Side-chain replacements in a nanobody designed against argininosuccinate lyase

The target is argininosuccinate lyase from Ignavibacteria bacterium, possibly a single domain of it: MKKAFYLAVFAVLFFAASQEVSAQAAQDFTLVNQTGVSIYQLHVSPSDTKMWGDDVLASGVLNSGTQTGIVFSPANEVCLYDIKVTDKDGSSLYWTGVDLCKYAEITLYYDFDKAEGTATFK

The starting nanobody (VHH) is: QVQLQESGGGLVQAGGSLRLSCAASGSISSLNIVGWYRQAPGKQRELVAHSYSDGSTDYADSVKGRFTISRDNAKNTVYLQMNSLKPEDTAVYYCNAVRRISPNSGIEYWGQGTQVTVSS

Here is the predicted structure of the unmutated complex.
């Protein structure tokens, strides 16, 4: 049964392929702080959860003019995330529905005259 | 930068009333959502009321019919009228505001809180 033997070989290859590291690097991103203030909290949560998770920076601070890598746990299929950064006074900038499977670098800006935050996604 | 400052908290007997005020350092007409949250000791902060720029409001079930949120854009002030107060309304009350920059982004502001204590 040549077709049955070929099918068994294909099934083994499919199992081996499913063990490859999936899209962990796809959701990983660099956050670049160009706002002019330090970021004391960073929240990154799937857009469909309606809740913010824990502060990803923990006790760390992301100073203006610096950057950090955000690394995700085991790969998943979720691409859309909400992102919130909070300063020392408790004020936050947020973006919803960010496709972290498409973008790997997020740069944050803040215009103090207009009181507006903006971001670029690459 | 918008700064929010609450006032009007204090001690009140059950069944009484208080009016909280939240003064904003900038125009509240640009704030898409203004609201009140509260946090009792040992509990998570919870929504009390939202006022949206389109005039609609939302209330937590526990305060519906007793509390009323309102805006005064000319005074850059948000109010929370609290009637028929109960001991379980005891909490620190926080003013909150959101300015939407785009459908998918914005800025959130918090006040420092005002204590409301309802004695039995």
């Amino acid at each position: 049964m040549k077709k049955a033997f070929y099918l068994a070989v294909f099934a083994v290859l499919f199992f081996a392929a499913s063990q490859e590291v999936s899209a962990q690097a796809a959701q990983d991103f660099t956050l670049v702080n160009q706002t002019g203030v330090s970021i004391y909290q960073l929240h990154v949560s799937p857009s469909d959860t309606k809740m913010w998770g824990d502060d990803v920076l923990a006790s760390g601070v992301l100073n203006s003019g610096t950057q950090t890598g955000i690394v995700f746990s085991p790969a998943n299929e979720v691409c859309l995330y909400d992102i919130k950064v909070t300063d020392k006074d408790g004020s936050s900038l947020y973006w919803t529905g960010v496709d972290l499977c498409k973008y790997a670098e997020i740069t944050l800006y803040y215009d103090f005259d207009k009181a507006e935050g903006t971001a670029t996604f690459k | 930068q918008v700064q929010l400052q609450e006032s009007g908290g204090g001690l009140v007997q059950a069944g009484g009333s208080l009016r909280l005020s939240c003064a904003a350092s900038g125009s509240i007409s640009s704030l898409n959502i203004v609201g009140w949250y509260r946090q009792a000791p040992g509990k998570q902060r919870e929504l009390v009321a939202h006022s949206y720029s389109d005039g609609s409001t939302d209330y937590a079930d526990s305060v519906k019919g007793r509390f009323t949120i309102s805006r005064d854009n000319a005074k850059n002030t948000v109010y929370l009228q609290m009637n028929s107060l109960k001991p379980e309304d005891t909490a620190v009350y926080y003013c909150n505001a959101v300015r939407r920059i785009s459908p998918n982004s914005g800025i959130e502001y918090w006040g420092q809180g005002t204590q409301v204590t309802v004695s039995s």

The site centres on the target strand from Gly90 to Thr96 and the nearby segment from Tyr110 to Gly117, which includes a short helix. The binder's CDR3 loop lies along the strand, with Asn104, Gly106 and Glu108 making backbone hydrogen bonds to target Thr96, Tyr94 and Ser92, respectively. Numbering is sequential in each chain, and residues belong to the binder unless marked as the target's.

All structures are modelled, and the effects on binding are computed estimates that no experiment has tested. Each step modifies the incumbent, the best design so far, and is compared with it.

1. Arg99Lys, Ile107Gly and Tyr109Phe are made together in CDR3. Arg99 hydrogen-bonds to the backbone of target Ala115, Ile107 rests on target Leu93, and Tyr109 grazes target Ser91. Predicted affinity increases, and all three are kept. Lys99 bonds to the backbone of target Lys114 and forms a salt bridge with target Glu116. Gly107 makes little contact, while Phe109 settles against target Leu93 and Tyr110. Trp110 gains a hydrogen bond to target Ser91, and Val98 no longer rests on target Tyr94. Charge pairing and nonpolar packing plausibly both help, but no replacement can be credited alone.

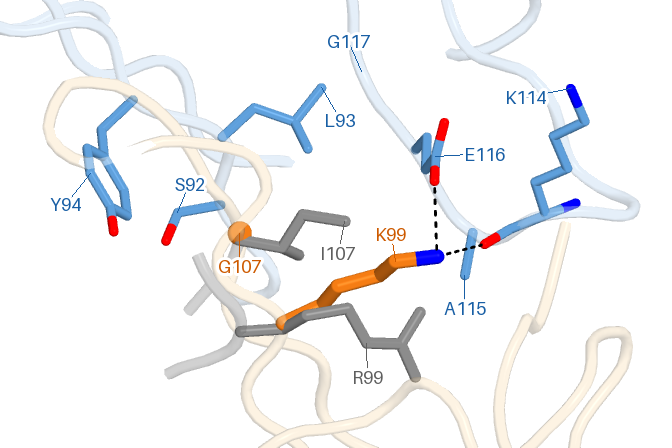
Ile107Gly and Arg99Lys, with old side chains in gray, new ones in orange, and target residues including Leu93, Lys114 and Glu116 in blue. Here and below, any dashes link polar atoms that lie close in one sampled model; the text counts only contacts that most of the models share.

2. This step combines Gly26Pro in CDR1 with Arg100Lys and Gly107Phe. The old contacts are all faint: Gly26 with target Phe112 and Asp113, Arg100 with target Tyr94, and Gly107 with target Ser92 to Tyr94. The variant scores below the incumbent and is dropped. Phe107 reaches target Leu93 and Tyr110, but the binder shifts and Lys99 loses its hydrogen bond and salt bridge. The ring may force this movement, although the other replacements could contribute.

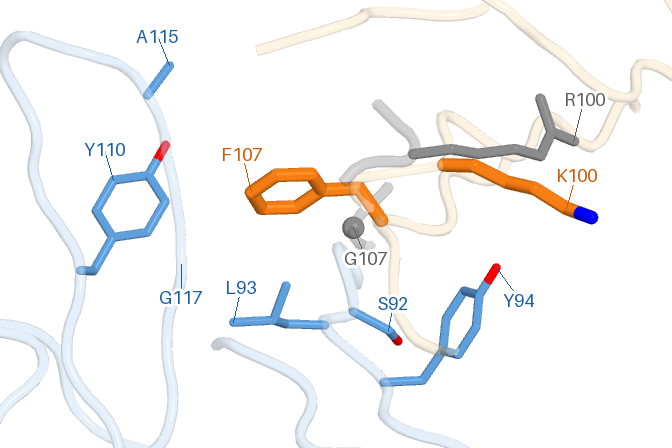
Gly107Phe and Arg100Lys near target Leu93, Tyr94 and Tyr110.

3. Gly106Asn adds a side chain where the binder's backbone pairs with target Tyr94. Predicted affinity decreases sharply, so glycine stays. No reliable binding mode emerges, leaving only the inference that the pairing needs glycine's small size or backbone freedom.

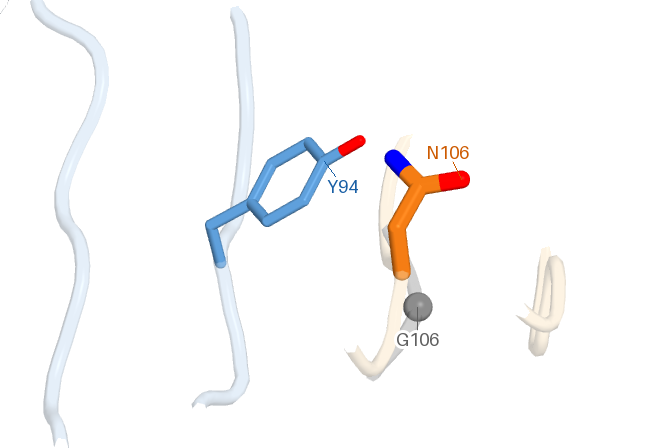
Gly106Asn beside target Tyr94.

4. Ile101Val shortens a CDR3 side chain lying against target Glu116 and Gly117. The variant scores above the incumbent and takes its place. Val101 retains the contact with target Glu116 and adds none, so the contacts do not explain the gain.

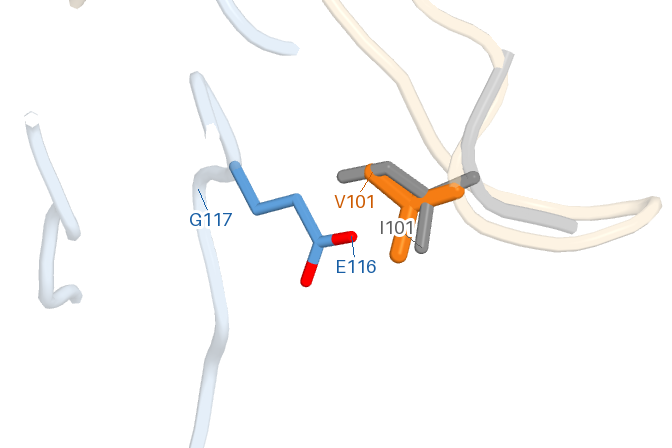
Ile101Val with target Glu116 and Gly117.

5. Leu31Phe alters a CDR1 residue that has no persistent contact with the target. A large increase in predicted affinity follows, and the replacement is carried forward. Phe31 lies against target Ala115. The framework also engages: Gln3 bonds to the backbone of target Phe112 and touches target Ala115, while Ser25 meets target Phe112. The flat ring probably covers the small alanine well and steadies this side of the binder against the helix.

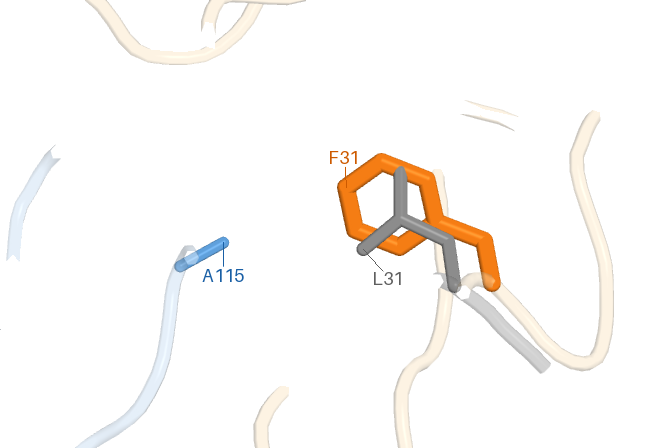
Leu31Phe beside target Ala115.

6. Gly107Phe is now made alone, at a glycine that brushes target Ser92, Leu93 and Tyr94. The design scores far below the incumbent and is discarded. Its placement on the target is uncertain. Together with step 2, this suggests that the arrangement containing Phe109 has no room for another ring beside target Leu93.

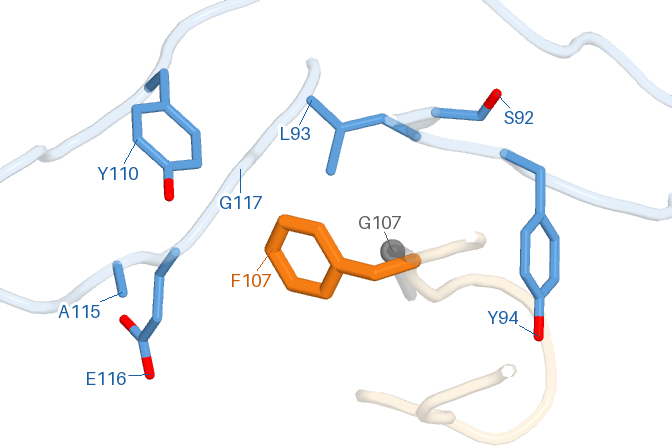
Gly107Phe among target Ser92, Leu93, Tyr94 and Tyr110.

7. Lys99Val removes the lysine that bonds to the backbone of target Lys114 and pairs with target Glu116. Predicted affinity decreases greatly, and Lys99 is retained. Val99 only skims target Ala115. Short and uncharged, its side chain can supply neither polar interaction, which likely accounts for the loss.

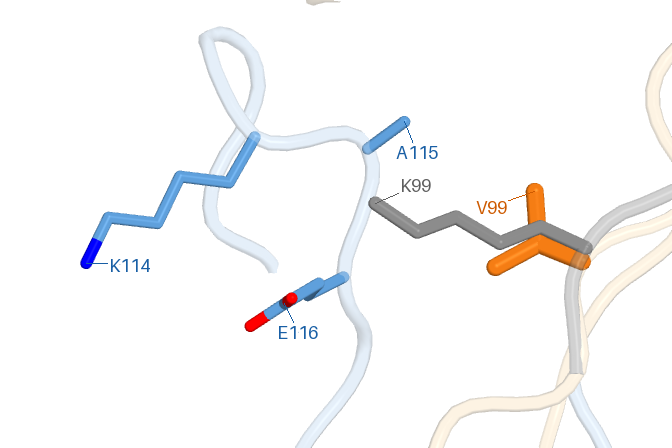
Lys99Val with target Lys114, Ala115 and Glu116.

8. Ser105Pro changes the CDR3 residue that sits against target Trp95. The variant scores far below the incumbent, which stands. No dependable complex is predicted. Proline restricts the backbone and lacks an amide hydrogen, so it may distort the strand pairing on either side.

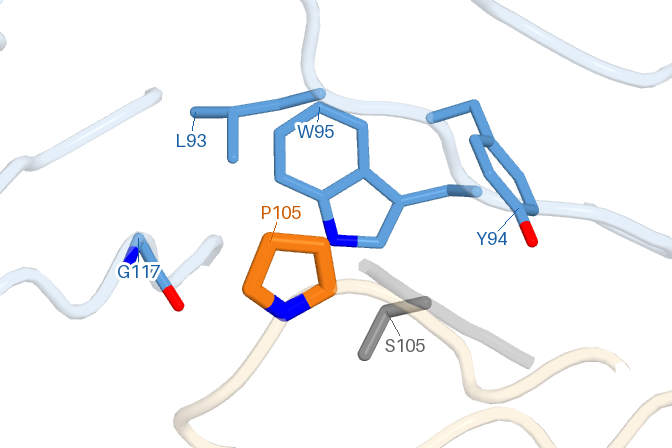
Ser105Pro near target Leu93, Tyr94 and Trp95.

9. Val101Thr, Ser105Lys and Gly106Ser replace residues that contact target Glu116, Trp95 and Tyr94, respectively. There is a large decrease in predicted affinity, and none is kept. The binder has no well-defined position. Loss of Gly106 is a reasonable suspect given step 3, but the effects cannot be separated.

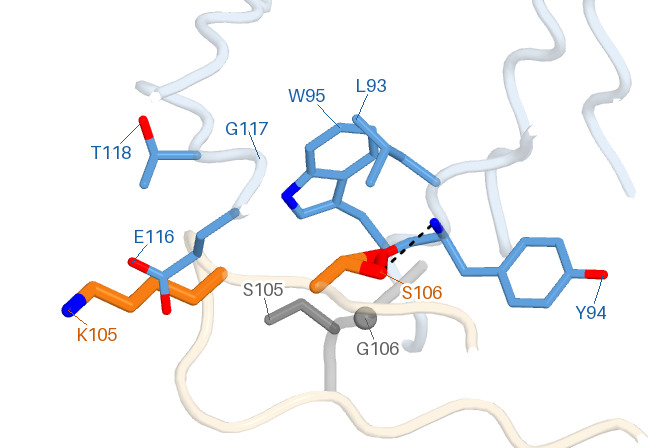
Gly106Ser and Ser105Lys near target Tyr94, Trp95 and Glu116.

10. Phe31Val exchanges the ring on target Ala115 for a small branched side chain. Predicted affinity decreases steeply, so Phe31 remains. Val31 makes no lasting contact, and Gln3 loses its hold on target Phe112 and Ala115. Valine appears too short to support this part of the interface.

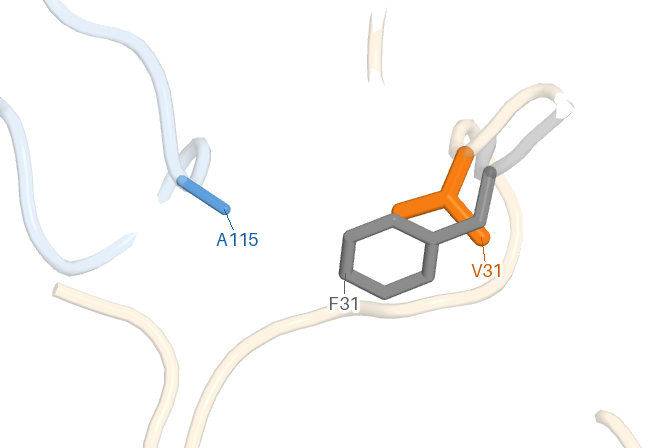
Phe31Val beside target Ala115.

11. Gly26Tyr, Asn104Gln and Phe109Leu are introduced together. Gly26 grazes target Asp113, Asn104 hydrogen-bonds to target Thr96, and Phe109 nestles among target Leu93, Tyr110 and Ala115. The combination scores below the incumbent and is set aside. Tyr26 bonds to the backbone of target Phe112 and lies along the helix, and Gln104 preserves the backbone pairing. Leu109, however, makes only light contact, and Gln3 and Ser25 lose interactions with target Phe112. These losses may outweigh what the tyrosine adds.

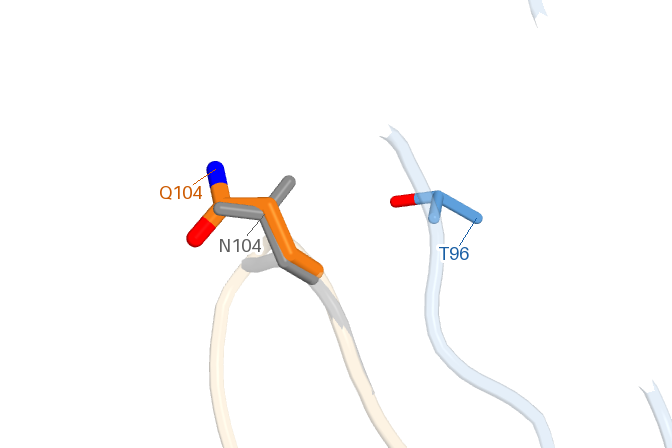
Asn104Gln beside target Thr96.

12. Phe31Ile puts an aliphatic side chain in place of the ring covering target Ala115. It scores far below the incumbent and is not adopted. Ile31 does not engage the target consistently, Gln3 and Ser25 lose interactions with target Phe112, and Phe109 no longer rests on target Ala115. Since leucine, valine and isoleucine all fall short, the ring's reach and shape seem to matter beyond hydrophobicity.

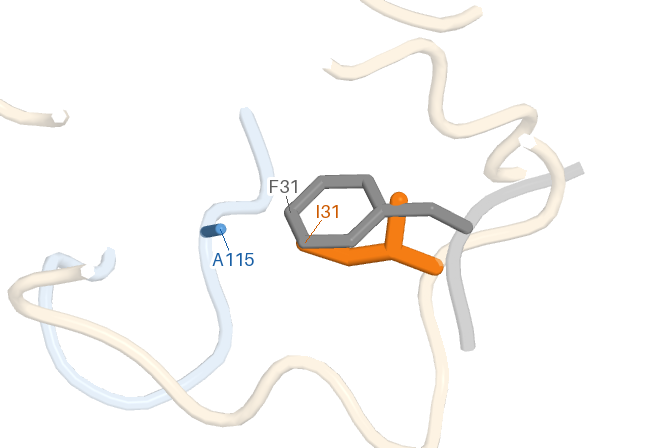
Phe31Ile beside target Ala115.

13. Ser105Gly deletes the side chain that meets target Trp95. Predicted affinity decreases by a wide margin, and serine stays. Gly105 only brushes the strand, and Asn104 loses a hydrogen bond to target Thr96, though their backbones remain paired. Reduced packing and a more flexible loop are likely causes.

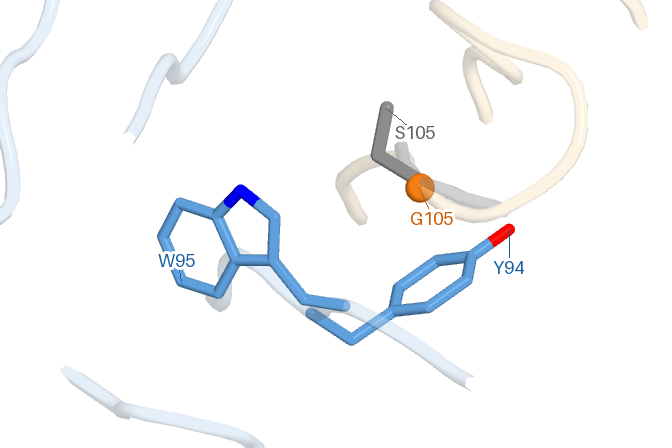
Ser105Gly with target Tyr94 and Trp95.

14. This step makes Ser102Gly, Gly107Asn and Phe109Tyr. Ser102 has no stable contact, Gly107 skims the target strand, and Phe109 lies against target Leu93, Tyr110 and Ala115. The result scores far below the incumbent and is rejected. Asn107 touches target Leu93 and bonds to the backbones of target Ala115 and Gly117, but Tyr109 moves to target Ser91, and Gln3 loses its hydrogen bonds to target Tyr110 and Phe112. Either the asparagine's bulk or the added hydroxyl could displace the ring from its nonpolar patch.

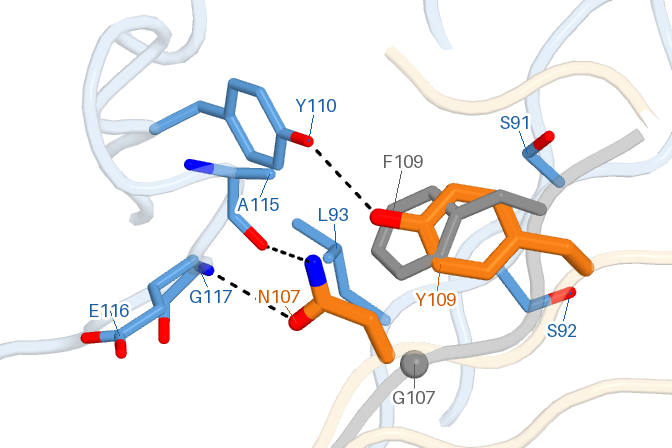
Gly107Asn and Phe109Tyr among target Ser91, Leu93, Tyr110, Ala115 and Gly117.

15. Glu108Asp shortens an acidic residue whose backbone pairs with target Ser92. Predicted affinity is essentially unchanged, and the incumbent keeps Glu108. Asp108 makes the same backbone bond, although Gln3 no longer packs against target Tyr110. The tolerance is consistent with a contact made through the main chain.

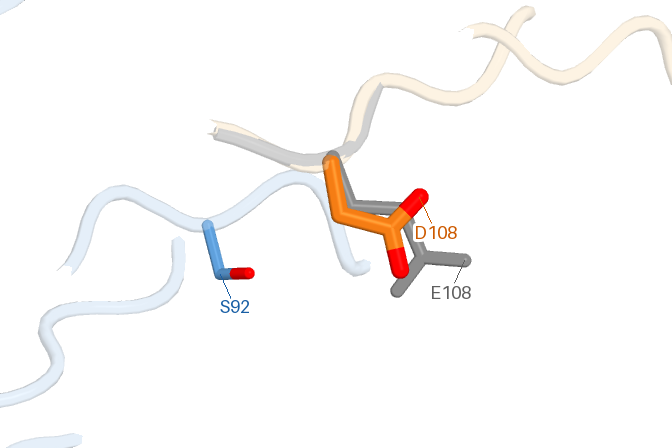
Glu108Asp beside target Ser92.

The best design carries Leu31Phe, Arg99Lys, Ile101Val, Ile107Gly and Tyr109Phe. It scores far above the starting nanobody, and its interface is predicted with confidence. Its sequence is: QVQLQESGGGLVQAGGSLRLSCAASGSISSFNIVGWYRQAPGKQRELVAHSYSDGSTDYADSVKGRFTISRDNAKNTVYLQMNSLKPEDTAVYYCNAVKRVSPNSGGEFWGQGTQVTVSS

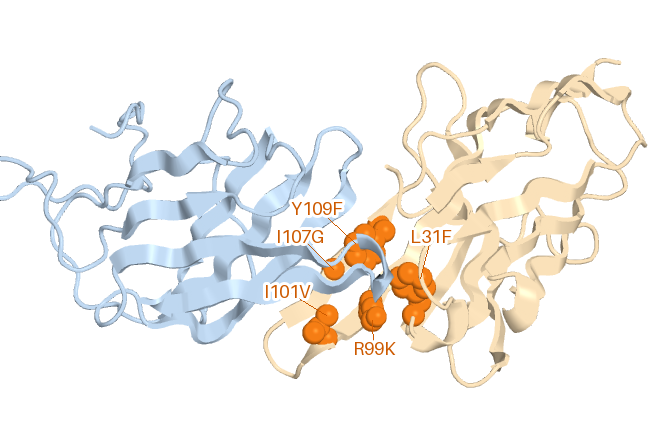
The final complex, with the target in pale blue, the binder in pale orange, and side chains that differ from the start as orange spheres.

The predictions favor a binder whose CDR3 backbone pairs with target Thr96, Tyr94 and Ser92 through positions 104, 106 and 108. This stretch does best with serine at 105 against target Trp95 and glycine at 106 and 107, while 108 accepts either acidic residue. Beside it, the models prefer lysine at 99 for the salt bridge to target Glu116, and valine over isoleucine at 101. Phenylalanine is favored at 109, against target Leu93, Tyr110 and Ala115, although that position was only changed in combinations. The evidence is more direct for phenylalanine at 31, which covers target Ala115 and accompanies framework contacts with target Phe112.

The predictions disfavor aliphatic residues at 31, a short uncharged residue at 99, proline or glycine at 105, and added bulk at 106 or 107. Variants that gain new contacts while loosening those of Lys99, Phe109 or Gln3 show lower predicted affinity.